A polar, largely basic surface gives a binder few nonpolar side chains to bury, so recognition must contend with charged groups that are already well solvated by water. The site considered here, on a bacterial macro domain-containing protein, posed this problem. It comprised a helix rich in arginine and histidine, a neighboring loop bearing an aspartate, and a stretch of strand and loop with several small residues.

Target sequence: MIREVEGDILLSGAQVIAHGIAPQDHFDSGLALALRERWPSMVRDYRHAAHARAPEPGGIWVWAGVDEQGKTQCIVNLITQGMLHSGRSAKPGKASLEDVGHALRELARYVRSEGVSSLALPCVATGVGGLDWSEVKPLVVRHLGDLEIPVILYEVYRKGVAAEEKLA

The starting design was a helical minibinder of 88 residues: SEEEVAAYIAETRELLAKVTNPKFDKLKEAFEVYAQAVEAGEEAAKPYLEASYYAYDALDDPDGKRDPELREALSVLFKFLKYIQELD

Co-folded model of the target and the binder:
């Protein structure tokens, strides 16, 4: 069951937080910066994993660990963008609805297989990924809408504001 | 501009040369491979990724955080990596 809220997803009480991640993200603004500040070891682990094996768009990368205060969290990273090589540099490419759909399907499979009790996610792939939320939200509903757990969809980011999630 | 690219490379080389801790030798090597590819007009996306990876690895390293010469070098290097990414 999908519940739409406004607030700070980093204050979610959900067992799993999912978000869209780009290869070689600088993690220097917006939600990406907030994630780096809250879970710096996730960012470091992701960079090491991605260096060892390039991430494939349409997949997921699961991280479970602790923040700097020792609180545990599981984060599912949705691989929504590939790497674009361009002359003298490289940067994240644009997201595609096909890859977003595949990553959401993998997230749903993970939720079922691991017995996840609650899930929170933002408007994935609409920032750096460049997709319109009106195109992405139907995919979220299609892949996550029949899960028999609370799915909390953070449609408007409000830093520091705890959303009413009704998890239990 | 190409003049700014050359200036970034020269400054980054100078600053990295002051970093003596051998723990960061891979960063220095990765940057030099990248800088030479750029100066030669060669495709440099792969060396860019290597330099970026080792730059972030050094940034996160506790010994790197305590090394003022490395911190200064990384400050310039990240500005350069972002600048050249925007040019391309």
């Amino acid at each position: 069951m999908i519940r739409e809220v406004e607030g700070d997803i980093l204050l979610s009480g959900a067992q799993v937080i999912a978000h869209g991640i780009a290869p070689q993200d600088h993690f220097d603004s917006g939600l990406a910066l907030a994630l780096r500040e809250r879970w710096p070891s996730m960012v470091r682990d992701y960079r090491h994993a991605a260096h060892a094996r390039a991430p494939e768009p349409g997949g997921i990368w699961v991280w479970a660990g602790v923040d700097e205060q020792g609180k545990t969290q599981c984060i599912v990273n949705l691989i929504t963008q590939g790497m674009l090589h361009s002359g003298r540099s490289a940067k994240p490419g644009k997201a595609s609805l096909e890859d977003v759909g595949h990553a959401l399907r993998e997230l749903a499979r993970y939720v079922r297989s691991e017995g996840v009790s609650s899930l929170a996610l933002p408007c994935v792939a609409t920032g750096v990924g460049g997709l319109d939320w009106s195109e992405v939200k139907p995919l979220v509903v299609r892949h996550l809408g029949d899960l028999e757990i609370p799915v909390i969809l953070y449609e408007v980011y409000r830093k520091g504001v705890a959303a009413e999630e009704k998890l239990a | 501009s190409e003049e700014e690219v050359a200036a970034y490379i020269a400054e980054t080389r100078e600053l990295l040369a002051k970093v003596t801790n051998p723990k960061f030798d891979k960063l220095k090597e990765a940057f030099e491979v990248y800088a030479q590819a750029v100066e030669a007009g060669e495709e440099a996306a792969k060396p860019y990724l290597e330099a970026s990876y080792y730059a972030y690895d050094a940034l996160d390293d506790p010994d790197g955080k305590r090394d003022p010469e490395l911190r200064e070098a990384l400050s310039v290097l990240f500005k350069f990596l972002k600048y050249i990414q925007e040019l391309d």

All structures and binding outcomes described here came from prediction, and none was measured. Target residues are marked as such, and all others belong to the binder.

## Trial 1: positions 38, 53, 85 and 88

The first replacements were V38D+Y53T+Q85S+D88H. V38 and D88 had contacted target R88, the latter through a salt bridge and a backbone hydrogen bond. Y53 had lain against target R47, H48 and H51, and Q85 had reached target A90 and K91. The variant was predicted to bind much more weakly than the starting design and was discarded. It could not be placed reliably on the target, perhaps because several anchors were disturbed together.

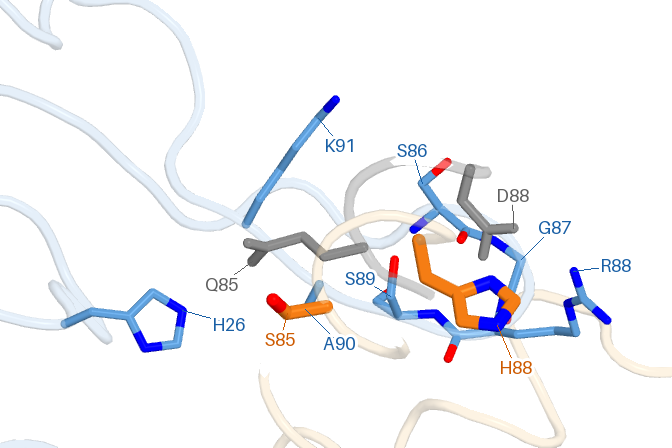
Q85S+D88H overlaid on the earlier pose near target R88 to K91, with old side chains gray, new ones orange and target residues blue. Each close-up shows one of several predicted models, with close polar atoms joined by dashes; the discussion ignores those that don't recur across predictions.

## Trial 2: positions 48 and 84

Y48F+I84P altered a tyrosine resting on target S89 and A90 and an isoleucine against target R88. Predicted binding was far weaker, and the starting design was retained. No dependable complex emerged. Proline probably distorted helix 5, although the two replacements were not separated here.

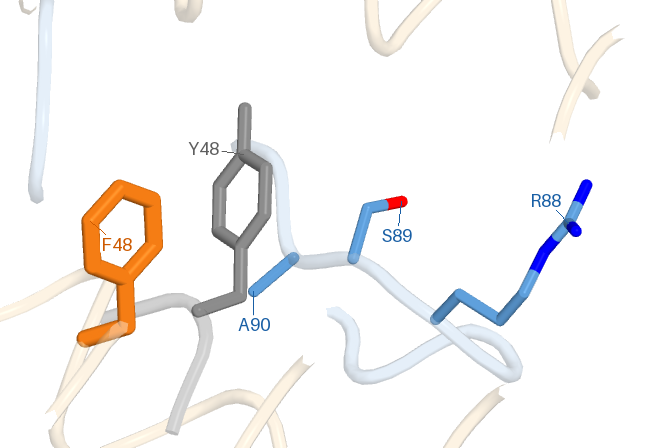
Y48F overlaid on the earlier pose beside target R88, S89 and A90.

## Trial 3: positions 48 and 50

Y48F+E50L changed the same tyrosine along with a glutamate that hydrogen-bonded to target H51. Predicted binding was essentially unchanged, and neither replacement was kept. F48 still met target S89, while L50 only grazed target H51. Both the hydroxyl and the hydrogen bond therefore seemed dispensable, implicating the proline in trial 2.

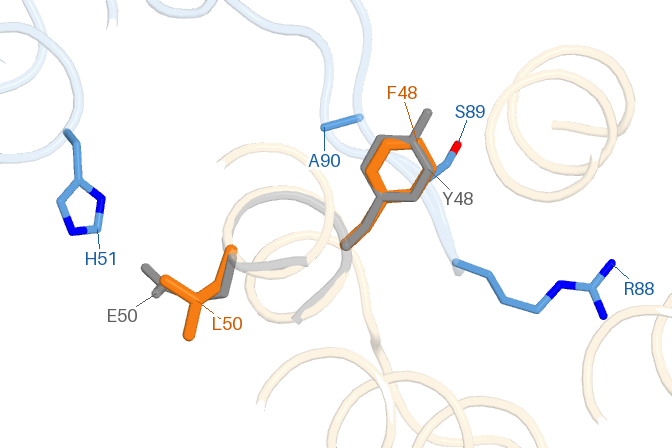
Y48F+E50L with target H51, R88, S89 and A90.

## Trial 4: positions 34 and 45

Before Y34H+A45P, Y34 hydrogen-bonded to the backbone of target R88, while A45 touched target H85 and paired its backbone with target G87. This design was predicted to bind much more weakly and was dropped. Its position on the target was uncertain. Proline lacks an amide hydrogen and histidine is shorter than tyrosine, so either hydrogen bond could have failed.

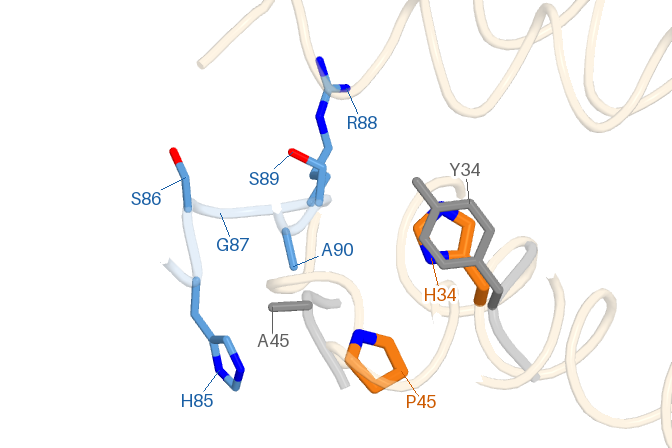
Y34H+A45P overlaid on the earlier pose along target H85 to A90.

## Trial 5: positions 56 and 57

Y56R+D57E changed neighbors in helix 3. Y56 had hydrogen-bonded to target H26 and leaned on target R47, whereas D57 had scarcely reached target H48. The variant was predicted to bind more tightly and became the best design so far.

R56 still lay against target H26 and R47 and formed a salt bridge with target D28, which K82 no longer engaged, although it also approached the positive charge of target R36. E57 formed a salt bridge with target R47 and took over from Y53 in hydrogen-bonding to target H48. Better charge pairing was a plausible explanation, but neither replacement could be credited alone.

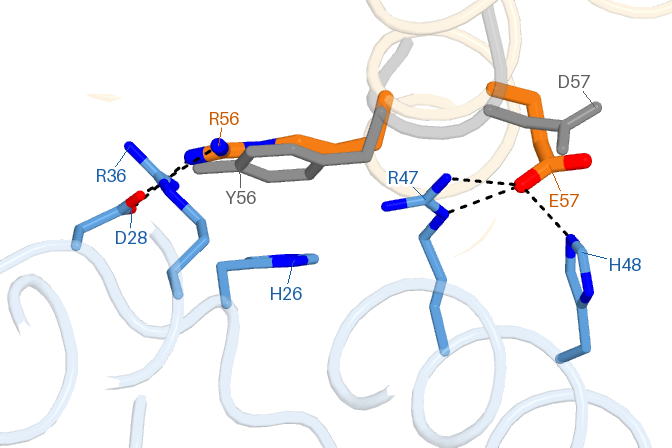
Y56R+D57E with target H26, D28, R36, R47 and H48.

## Trial 6: positions 34, 46, 50 and 56

Y34D+K46T+E50H+R56S was applied to the design carrying R56 and E57. The original residues had, respectively, bonded to the target R88 backbone, brushed target H85, bonded to target H51 and paired with target D28. Modelled binding weakened sharply, and the set was rejected. No reliable structure showed why, though the short D34 and S56 probably could not reach the former partners.

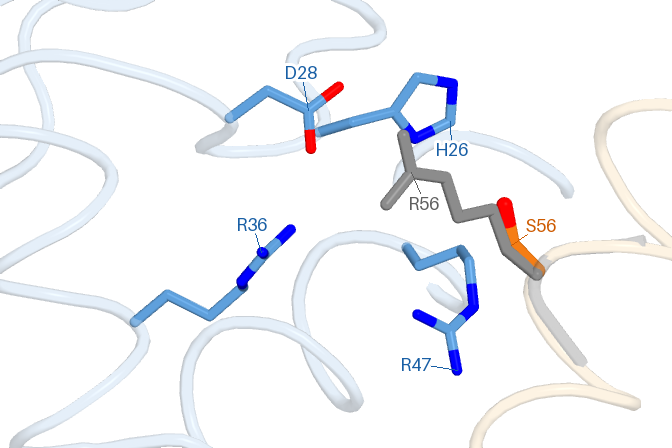
R56S overlaid on the earlier pose near target H26, D28, R36 and R47.

## Trial 7: positions 2, 43, 50 and 57

E2L+E43D+E50W+E57V replaced four glutamates. E2 and E57 had formed salt bridges with target R88 and R47, respectively, E43 had skimmed target G87, and E50 had bonded to target H51. Much weaker binding was predicted, so nothing was carried forward. The binding mode was unresolved, but removing three negative charges likely made the binder a poorer match for this basic site.

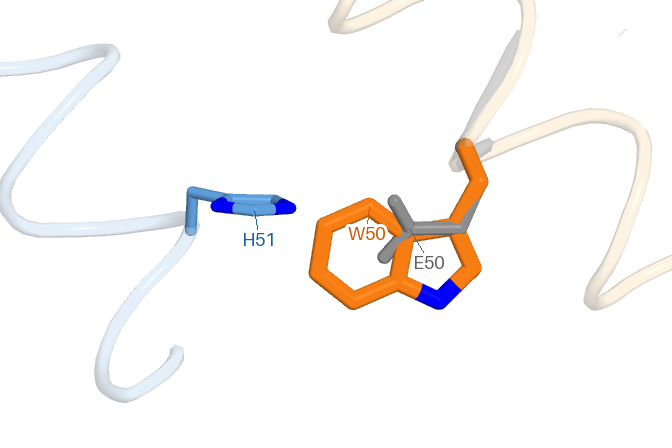
E50W overlaid on the earlier pose beside target H51.

## Trial 8: positions 45, 48, 49 and 56

A45G+Y48F+L49E+R56Y spanned helix 3. A45, Y48 and L49 had lined the target segment from H85 to A90, with L49 also touching target Q24, and R56 had paired with target D28. The variant was predicted to bind about as tightly as the best design so far, which stayed in place. G45 made only light contacts, but E49 hydrogen-bonded to target H85 and Y56 to target D28. These bonds may have offset the losses, and arginine was evidently not essential at position 56.

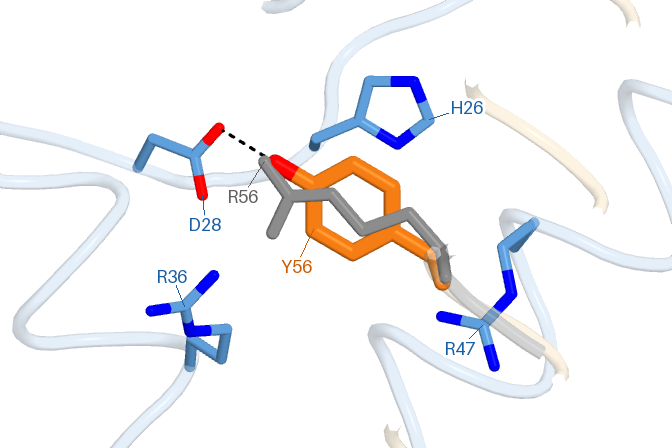
R56Y with target H26, D28, R36 and R47.

## Trial 9: positions 45, 48, 56 and 88

A45S+Y48F+R56Q+D88Q changed two residues lying along target H85 to A90 and two that formed salt bridges, R56 with target D28 and D88 with target R88. The result was predicted to bind far more weakly and was set aside. No trustworthy placement was obtained. Since Y48F had been tolerated, neutralizing both charges was a reasonable suspect, though A45S could not be excluded by this trial.

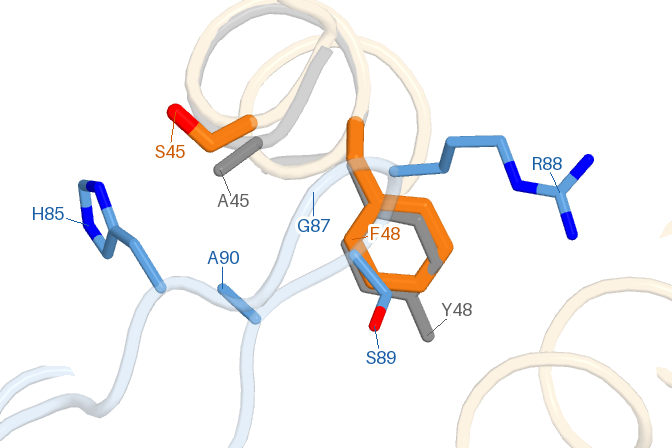
A45S+Y48F overlaid on the earlier pose near target H85 and G87 to A90.

## Trial 10: positions 53, 56, 57 and 84

Y53T+R56H+E57A+I84M replaced the tyrosine spanning target R47, H48 and H51, the charged partners of target D28 and R47, and the isoleucine against target R88. Predicted binding fell steeply, and the variant was not kept. T53 touched only target H51, H56 only target H26, and A57 nothing consistently, while M84 still met target R88. The loss of contact with target D28, R47 and H48 probably accounted for much of the decline.

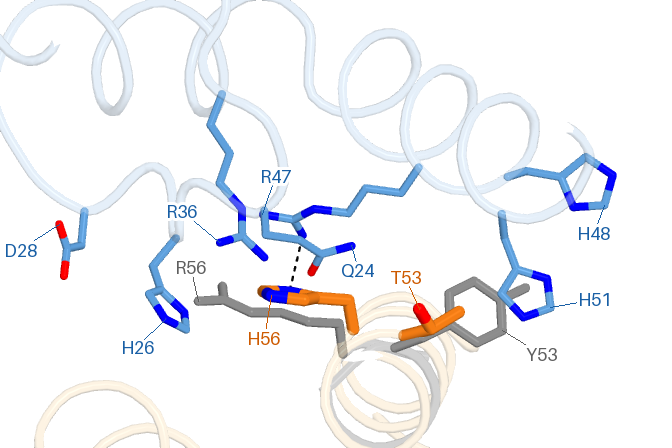
Y53T+R56H with target H26, D28, R47, H48 and H51.

## Trial 11: positions 53 and 87

Y53L+L87I exchanged the ring lying on the target helix and a leucine that hardly contacted target R88. The pair was predicted to bind much more weakly and was discarded. Although no credible complex was available to inspect, the conservative nature of L87I pointed toward position 53. Leucine may be unable to match a flat aromatic face against arginine and histidine side chains.

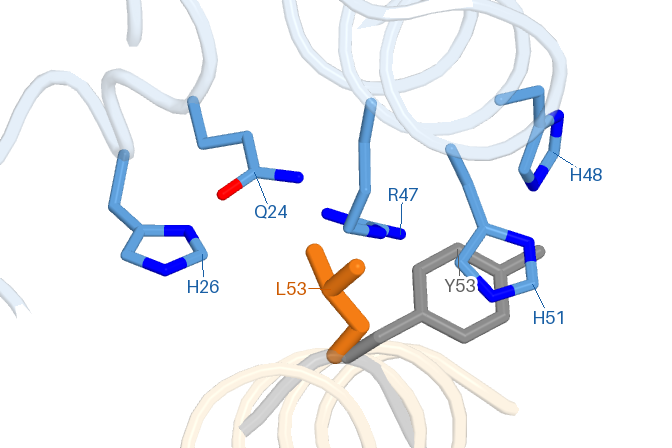
Y53L overlaid on the earlier pose near target R47, H48 and H51.

## Trial 12: positions 56, 57, 68 and 85

R56Y+E57D+P68D+Q85R restored the starting residues opposite target D28 and R47 and changed two others. P68 had no stable contact, while Q85 had bonded to the target A90 backbone and touched target K91. Predicted binding stayed level, and the best design so far was retained. D57 now formed the salt bridge with target R47, Y53 regained its bond to target H48, and R85 kept only the contact with target K91. The contacts did not clearly explain why reversing trial 5 carried no apparent cost.

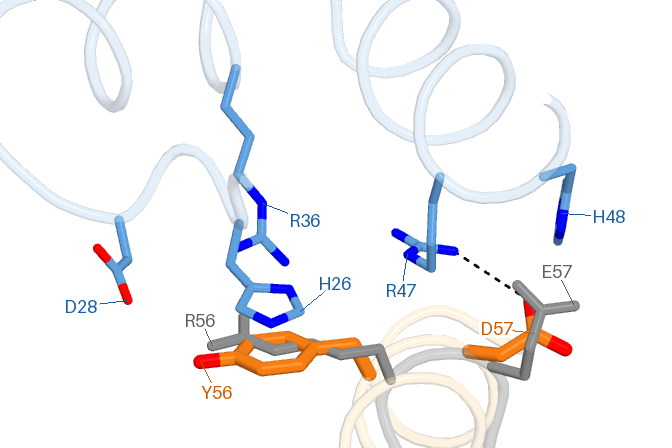
R56Y+E57D with target H26, D28, R36, R47 and H48.

## Trial 13: positions 34 and 38

Y34Q+V38W changed two helix 2 residues at target R88, where Y34 had bonded to the backbone and V38 had supplied packing. Binding was predicted to be much weaker, and both replacements were dropped. W38 contacted target R88, including through a backbone hydrogen bond, but Q34 had no lasting partner. A45 and D88 also lost their bonds to the backbones of target G87 and R88, suggesting that the shorter glutamine, the bulky tryptophan or both had unsettled the fit around this loop.

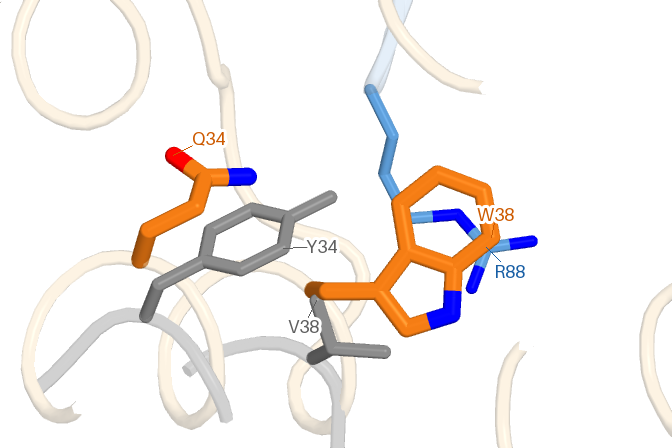
Y34Q+V38W with target R88.

## Trial 14: positions 67 and 85

D67L+Q85E replaced a loop aspartate without persistent target contact and the glutamine adjoining target A90 and K91. The design was predicted to bind far more weakly and was rejected. It had no well-defined pose. Glutamate cannot donate a hydrogen bond as glutamine can, but the bond to target A90 had been lost harmlessly in trial 12. An unfavorable charge near that backbone, or disruption of the binder loop by leucine, remained possible.

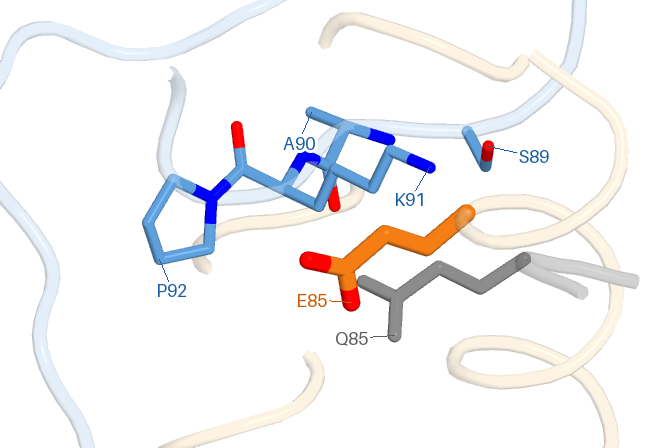
Q85E overlaid on the earlier pose along target S89 to P92.

## Trial 15: positions 34, 49, 57 and 84

Y34Q+L49Q+E57R+I84L affected Y34 and I84 at target R88, L49 at target Q24 and A90, and E57 at target R47 and H48. A large loss of binding was predicted, leaving the best design so far unchanged. The new contacts could not be established. R57 would be expected to repel target R47, and Q34 may again have fallen short of the target backbone.

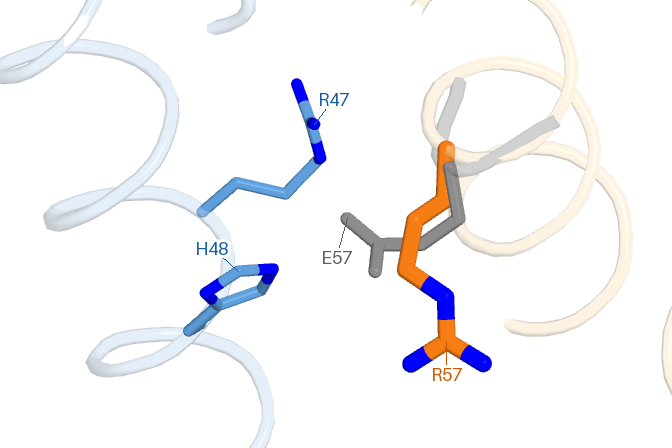
E57R overlaid on the earlier pose beside target R47 and H48.

## Trial 16: positions 45, 46, 48 and 84

Before A45S+K46E+Y48F+I84M, A45 had engaged target H85 and G87, K46 had grazed target H85, Y48 had covered target R88 to A90, and I84 had touched target R88. This variant was predicted to bind more tightly, and all four replacements were carried forward.

S45 added a hydrogen bond to target H85 while preserving the backbone pairing with target G87. E46 remained peripheral, F48 rested on target S89 and A90, and M84 lay against target R88, although that arginine lost its contact with V38 and its salt bridge with D88. The new hydrogen bond and a more negative binder surface may both have helped, but no contribution was isolated.

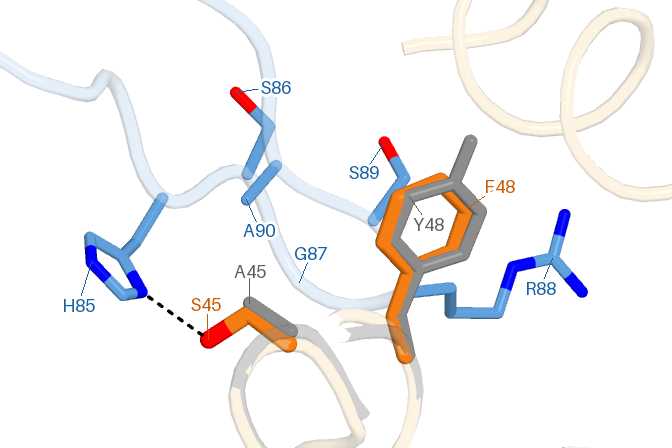
A45S+Y48F along target H85 to A90.

## Trial 17: positions 34 and 59

Y34W+L59E replaced the tyrosine bonded to the target R88 backbone and a leucine with no regular target contact. Predicted binding was comparable to that of the trial 16 design, which was retained. W34 preserved the hydrogen bond, V38 regained contact with target R88, and E59 found no stable partner. Tryptophan, another large aromatic hydrogen-bond donor, apparently could fill the role of tyrosine.

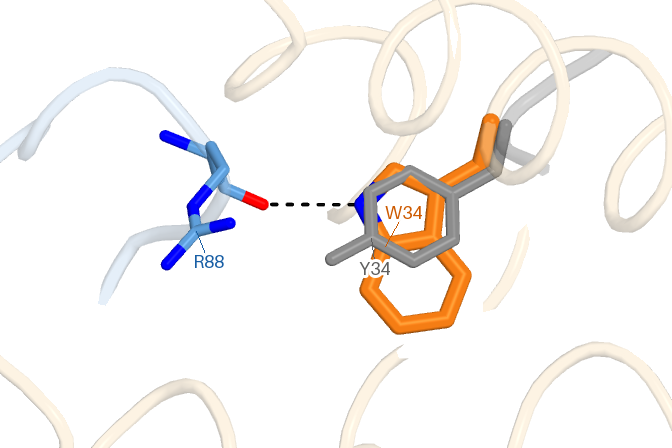
Y34W with target R88.

## Final design and interface preferences

The best design overall came from trial 16. It carried A45S+K46E+Y48F+Y56R+D57E+I84M and was predicted to bind more tightly than the starting design, with a confidently modelled interface.

Final sequence: SEEEVAAYIAETRELLAKVTNPKFDKLKEAFEVYAQAVEAGEEASEPFLEASYYAREALDDPDGKRDPELREALSVLFKFLKYMQELD

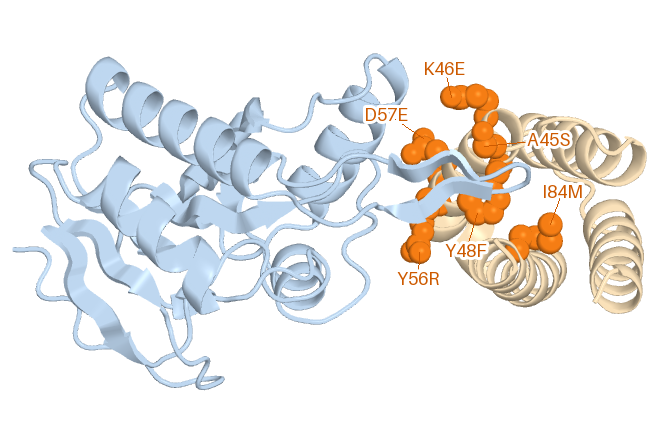
The final complex, with the target pale blue, the binder pale orange and side chains that differ from the start as orange spheres.

The predictions favored a binder that held two regions at once, although every preference was inferred from combined replacements. Along target H85 to K91, they favored hydrogen bonds to the target backbone, supplied by tyrosine or tryptophan at binder position 34, the main chain at 44 and 45, and aspartate at 88. A small residue suited position 45, where serine also bonded to target H85. Phenylalanine or tyrosine at 48 and isoleucine or methionine at 84 provided packing, glutamine or arginine fitted at 85, and E2 paired with target R88.

At the target helix and adjacent loop, the predictions favored tyrosine at binder position 53, an acidic residue at 57 facing target R47, and arginine or tyrosine at 56 near target H26 and D28. Changes to avoid, each found only in variants with much weaker predicted binding, included proline at 45 or 84, smaller side chains at 34 or 53, and loss of the negative charge at 57 or 88.